Student: Which surface of this Thiothrix VapC family toxin does the nanobody cover?

The target sequence is: MQHILVDTGAWYAYMDKDDPDHERVAEVLEAHYPLLLTTDFIADEALTLLRYRAGRNAAVRFGELLYSGTLCRLEYITKADQQKAWALFLKYSDHCFSFTDCTSFIVTQRLQIGTAIAIDSDFRAYGLHCLPVNP

The starting nanobody is: QVQLQESGGGLVQAGGSLRLSCAASGSLLIFYEVGWYRQAPGKEREQVAGIKLFGGTNYADSVKGRFTISRDNDTVYLQMNSLKPEDTAVYYCAAAKRRAGTGGVVELYWGQGTQVTVSS

Modelled complex:
């Protein structure tokens, strides 16, 4: 069974029950559990976003689930990953890919992951199959 | 260590309703898969409803359409409608935590149970 990458926006939508994508993301996460994967760069971004936009309680709950090993596999970005991500960042100068996005793209290549759970279009623009499928 | 406490049981006439609650001390049930189980005298314990980590639910065929499981941050509920005498049992909640990747259960806790009696 192949792991599926979960991006920051999906974690946020799951943790913020008022998010318009909450229910659709929760369904997709459930459908692919226990083979969810995220990266430490995504985790940093998600914890920070939750702290600023959803409050301390949401950020703490996400961290507790994440670091307990219950939620997903936590893949760490290596020095080699970062070097390759920097090359992607430079290559896609006409896209709004963040450096975190580029590290995610490198991890999907290294782990042969073809599908991501993501809200915005960047992962789809890179060429990953993205869930949820509806706009 | 997590401790589970059921409440809301009692005596009710057939056709009536009850709402069971399962609360945890030591953790929040939002971090667990939670199931409601029942055991009638002389019978094996059976799962009647479950709620998974991300909110997916499942029901035994014998209660589907009549029972509804739900969860807030620290409490899991079982709404039981259209009760029948054969629903008479001790109802237990159980909370399980799984390891990502394998999906194996790494923590499992049971409550003490609450009696539900449905008279005809």
């Amino acid at each position: 069974m192949q792991h599926i990458l979960v991006d920051t926006g999906a974690w946020y939508a799951y943790m913020d029950k008022d998010d318009p994508d909450h229910e659709r993301v929760a369904e997709v996460l459930e459908a692919h559990y226990p083979l969810l994967l995220t990266t430490d760069f995504i985790a940093d971004e998600a914890l920070t976003l939750l702290r600023y936009r959803a409050g301390r309680n949401a950020a703490v709950r996400f961290g507790e689930l994440l670091y307990s090993g219950t939620l997903c596999r936590l893949e760490y970005i290596t020095k080699a990953d970062q070097q390759k991500a920097w090359a992607l960042f430079l290559k896609y100068s006409d896209h709004c890919f963040s450096f975190t996005d580029c590290t995610s793209f490198i991890v999907t290549q290294r782990l042969q992951i073809g599908t991501a759970i993501a809200i915005d279009s960047d992962f789809r623009a890179y060429g990953l199959h993205c869930l949820p499928v509806n706009p | 260590q997590v401790q589970l406490q059921e409440s809301g049981g009692g005596l009710v006439q057939a056709g009536g309703s009850l709402r069971l609650s399962c609360a945890a001390s030591g953790s929040l049930l939002i971090f667990y898969e939670v199931g409601w189980y029942r055991q009638a005298p002389g019978k094996e314990r059976e799962q009647v409803a479950g709620i998974k980590l991300f909110g997916g639910t499942n029901y035994a065929d014998s209660v589907k359409g009549r029972f509804t499981i739900s969860r807030d941050n620290d409490t899991v509920y079982l709404q039981m409608n259209s009760l029948k005498p054969e629903d008479t049992a001790v109802y237990y909640c159980a909370a399980a935590k799984r390891r990502a990747g394998t999906g194996g259960v790494v923590e499992l806790y049971w409550g003490q149970g609450t009696q539900v009696t449905v008279s005809s």

Tutor: It covers a patch of helices, loops and strands where leucines and tyrosines lie among charged residues. The structures are modelled, so every effect on binding is a prediction rather than a measurement. Numbering is sequential along each chain, not by antibody convention. Edits always apply to the template, the best nanobody so far.

Student: The first mutant combines Leu53Phe in CDR2 with Arg98Ser in CDR3. Both original residues touch target Tyr33, and Leu53 also meets target Thr70 and forms a backbone hydrogen bond with Tyr14. What happens?

Tutor: The modelled interaction gets much weaker. No reliable pose emerges, so contacts cannot show which edit is responsible.

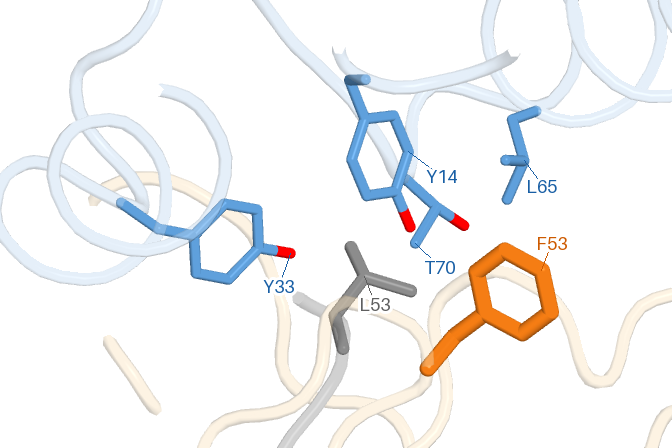
Leu53Phe is overlaid on the template's pose near target Tyr14, Tyr33 and Thr70, with the old side chain gray, the new orange and the target blue. In every panel, a dashed line is a polar contact in that particular model; the text counts only contacts that most of the models share.

Student: What about Leu28Lys in CDR1, where leucine has no stable target contact?

Tutor: It is predicted to be very damaging. The nanobody finds no dependable placement, which the contacts don't explain.

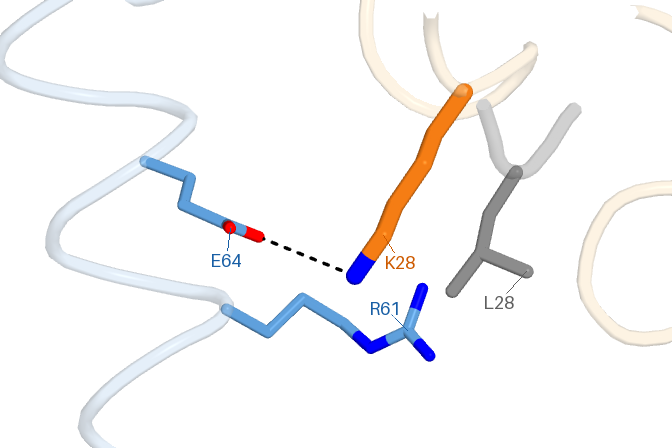
Leu28Lys is shown with target Arg61 and Glu64.

Student: And Leu28Lys together with Gly56Arg? Gly56, in CDR2, has a backbone hydrogen bond with target Glu30.

Tutor: That is a better predicted binder, and both edits enter the template. Lys28 makes no lasting contact, while Arg56 keeps the bond and also rests against Glu30. Since Leu28Lys alone fares badly, arginine appears responsible, perhaps through complementary charge.

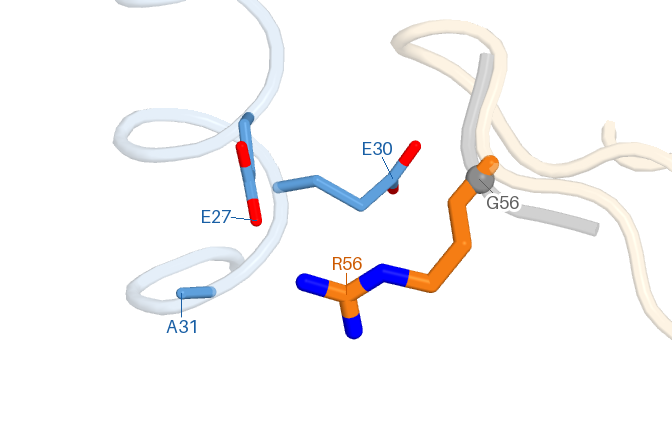
Gly56Arg is shown with target Glu27, Glu30 and Ala31.

Student: What does Arg98Ser do alone, replacing the side chain that lies against target Tyr33?

Tutor: It is predicted to weaken binding greatly. Ser98 forms a backbone hydrogen bond with Tyr33 but loses the packing, suggesting that the aromatic ring favors arginine's long, cationic side chain.

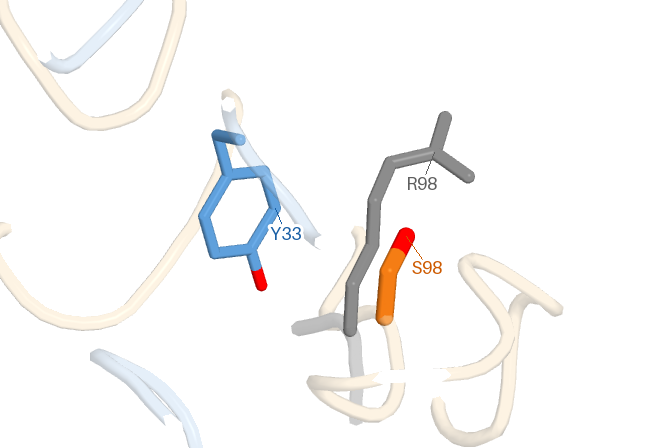
Arg98Ser appears beside target Tyr33.

Student: Ile30, in CDR1, has no persistent target contact. How does Ile30Phe fare?

Tutor: The modelled interaction gets stronger, so this becomes the template. Phe30 reaches target Arg61 and Leu65, and binder Arg98 gains a backbone hydrogen bond with target Thr70. The larger ring probably covers helix surface that isoleucine misses.

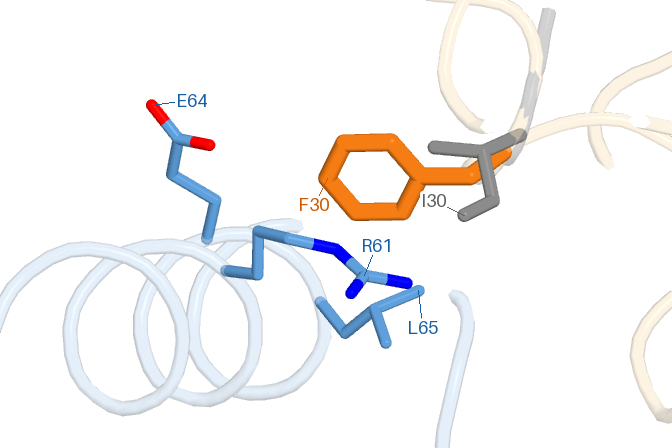
Ile30Phe is drawn with target Arg61, Glu64 and Leu65.

Student: Suppose Phe30Asn replaces that ring, alongside Phe54Ile in CDR2? Phe54 nestles among target Tyr14, Leu29, Glu30, Tyr33, Leu36 and Leu71.

Tutor: This is a far poorer predicted binder. Asn30 has a backbone hydrogen bond with target Arg61, and Ile54 touches only target Tyr14 and Met15. CDR2 shifts, losing its backbone bonds with Tyr14 and Glu30. Phe54 may anchor the loop, though either edit could contribute.

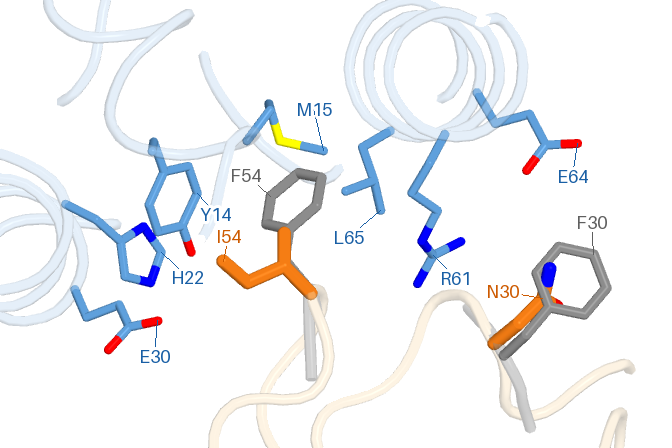
Phe54Ile and Phe30Asn appear near target Tyr14, Met15 and Arg61, with the template overlaid on the mutant's pose.

Student: Is there room for Gly55Ala? This CDR2 glycine also has a backbone hydrogen bond with target Glu30.

Tutor: The edit is predicted to weaken binding. That bond survives, and binder Asn73 gains one to target Arg61, so contacts don't explain the decline. The loop may prefer glycine's backbone freedom.

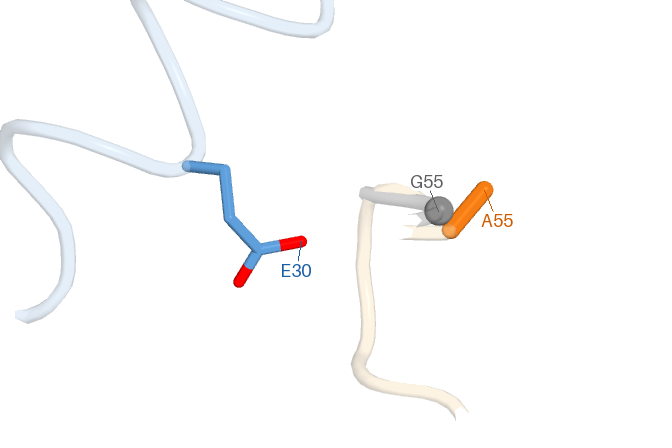
Gly55Ala appears beside target Glu30.

Student: Next are Arg99Ser and Gly101Pro in CDR3. Arg99 only grazes target Tyr33, Pro34 and Gly69, while Gly101 bonds backbone to backbone with Pro34.

Tutor: Together they are predicted to be severely damaging. Ser99 just brushes Gly69, Pro101 has no stable contact, and binder Arg98 loses its Tyr33 packing and Thr70 bond. Proline lacks the amide hydrogen that glycine donates, a plausible cause, although it isn't tested alone.

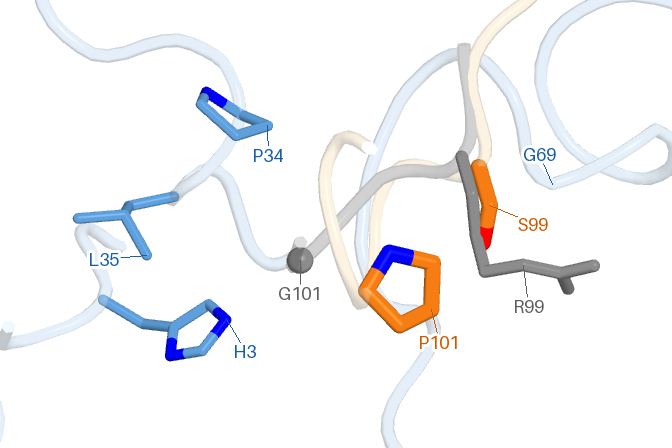
Gly101Pro and Arg99Ser are shown with target Pro34, Leu35 and Gly69.

Student: How about Leu53Glu with Phe54Tyr? The leucine contacts target Tyr14 and Tyr33, and the phenylalanine fills the largely hydrophobic pocket beside them.

Tutor: Predicted binding is much weaker, and no convincing pose forms. Burying a charge or a hydroxyl there may be costly.

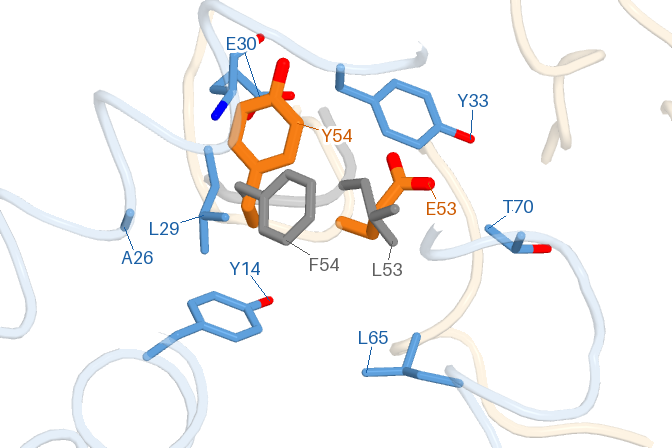
Phe54Tyr and Leu53Glu are overlaid on the template's pose near target Tyr14, Leu29 and Tyr33.

Student: What of Phe31Pro with Arg56Gly? Phe31, in CDR1, leans on target Glu64 and Leu65, and Arg56 on target Glu30.

Tutor: The modelled interaction weakens sharply. Pro31 merely skims target Leu65 and Thr70, and Gly56 retains only the backbone bond. Lost packing at either site could account for it.

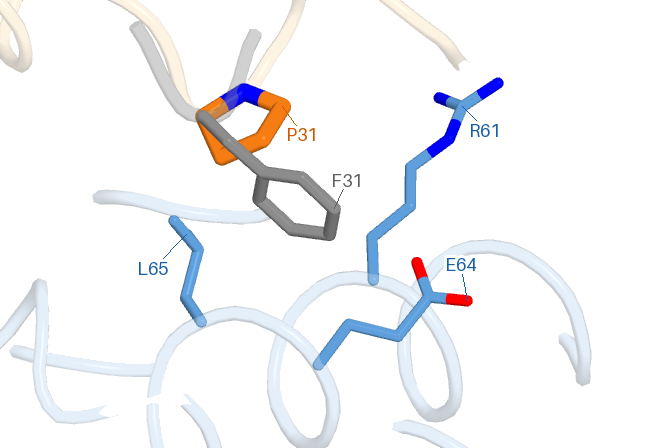
Phe31Pro is drawn with target Arg61, Glu64 and Leu65.

Student: And Leu53His with Arg99Phe, changing the leucine against target Tyr33 and the arginine that hardly reaches the target?

Tutor: The pair is predicted to be highly damaging, leaving no trustworthy pose. Position 53 may prefer an aliphatic side chain, but its replacements all come with another edit.

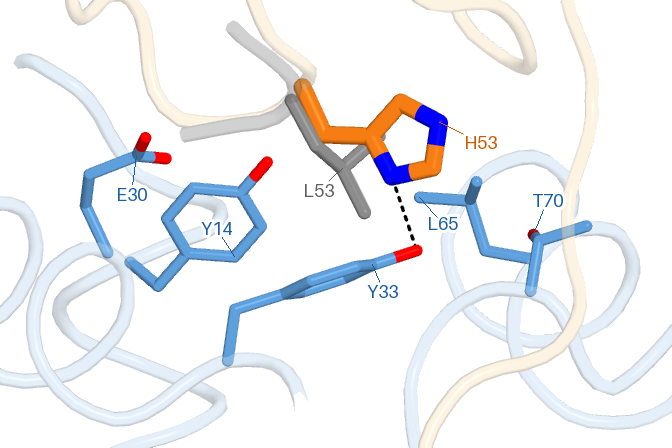
Leu53His is shown with target Tyr14, Tyr33 and Thr70.

Student: In CDR3, Ala100 touches target Cys72 and pairs its backbone with Gly69, while Gly103 brushes target Pro34. What do Ala100Phe and Gly103Ala do?

Tutor: They give a much poorer predicted binder. Phe100 contacts target Cys72 and Arg73, and Ala103 holds no contact. The loop loses its backbone bonds with target Gly69, Thr70 and Pro34, possibly because added bulk displaces it.

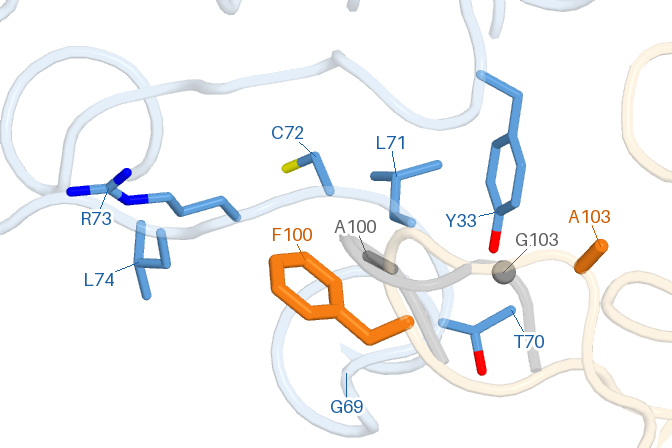
Ala100Phe and Gly103Ala appear with target Gly69, Cys72 and Arg73.

Student: What about Phe54Met alone, in the pocket lined by target Tyr14, Leu29 and Tyr33?

Tutor: It is predicted to weaken binding drastically, with no credible pose. Methionine is hydrophobic too, so the pocket probably needs the ring's flat, rigid shape.

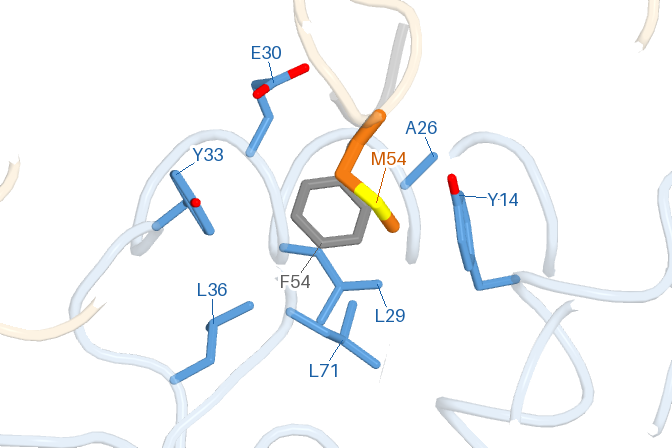
Phe54Met is overlaid on the template's pose among target Tyr14, Leu29, Tyr33, Leu36 and Leu71.

Student: Then comes Gly55Phe with Arg98Gly. Gly55 bonds with target Glu30, while Arg98 lies on target Tyr33 and bonds with Thr70.

Tutor: The modelled interaction gets far weaker, and the placement is uncertain. Either edit could be costly, since single replacements at both positions also fare worse.

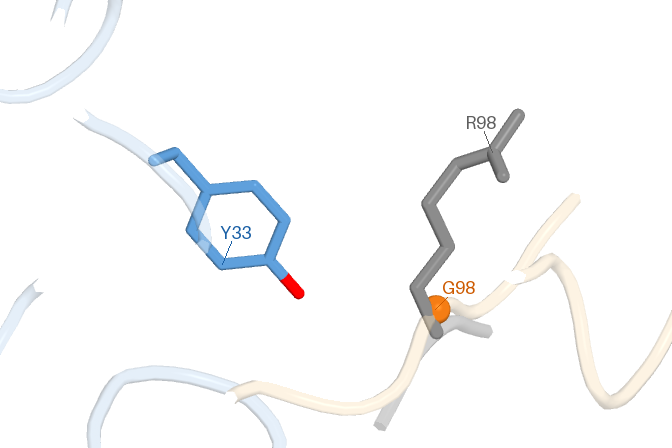
Arg98Gly appears beside target Tyr33.

Student: How do Phe30Leu and Arg56Thr fare? Phe30 covers target Arg61 and Leu65, and Arg56 engages target Glu30.

Tutor: They are predicted to be very damaging. Leu30 keeps the same partners, and Thr56 even adds a hydrogen bond to Glu30, so local contacts explain little. CDR3 gains a backbone bond with target Tyr33 but loses those with Gly69 and Thr70, which may matter.

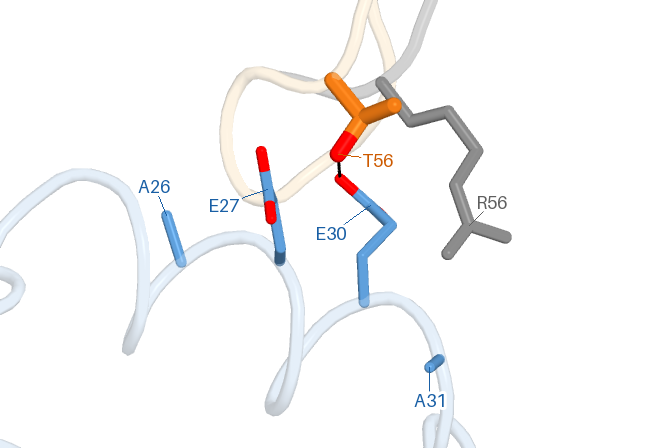
Arg56Thr is drawn with target Glu27, Glu30 and Ala31.

Student: And Phe31Leu with Lys97Met? Phe31 rests on target Glu64 and Leu65, and Lys97, in CDR3, on target Thr70.

Tutor: This mutant is predicted to strengthen binding and becomes the template. Both new residues keep those partners, and binder Phe30 also reaches Glu64. Leucine may let the neighboring ring settle, or methionine may pack without burying a charge, but neither edit is isolated.

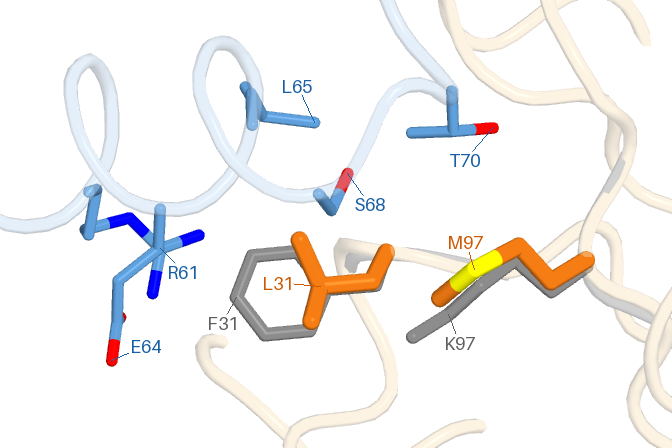
Phe31Leu and Lys97Met are shown with target Glu64, Leu65 and Thr70.

Student: Which design is best overall?

Tutor: That template, a far better predicted binder than the start, carrying Leu28Lys, Ile30Phe, Phe31Leu, Gly56Arg and Lys97Met.

Its sequence is: QVQLQESGGGLVQAGGSLRLSCAASGSKLFLYEVGWYRQAPGKEREQVAGIKLFGRTNYADSVKGRFTISRDNDTVYLQMNSLKPEDTAVYYCAAAMRRAGTGGVVELYWGQGTQVTVSS

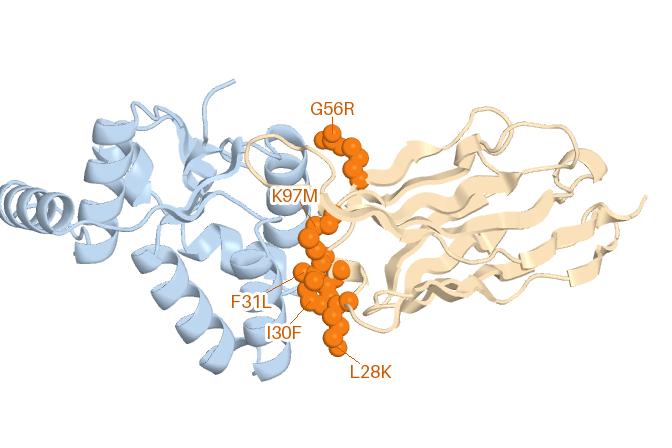
The final complex shows the target in pale blue and the nanobody in pale orange, with side chains that differ from the start as orange spheres.

Student: So what does this target want from a binder?

Tutor: In CDR2, the predictions favor Phe54 in the tyrosine and leucine pocket, flanked by Leu53 and Gly55, with Arg56 against target Glu30. In CDR1, they favor aromatic Phe30 and a hydrophobic residue at 31 over target Leu65. In CDR3, they favor Arg98 on target Tyr33, a long side chain such as Met97 on target Thr70, and small residues at 100 and 101 whose backbones bond with target Gly69 and Pro34.

They argue against replacing binder Phe54, enlarging Gly55 or shortening Arg98. Less certainly, because those edits come in pairs, they disfavor polarity at 53, proline in the contact loops and extra bulk around 100.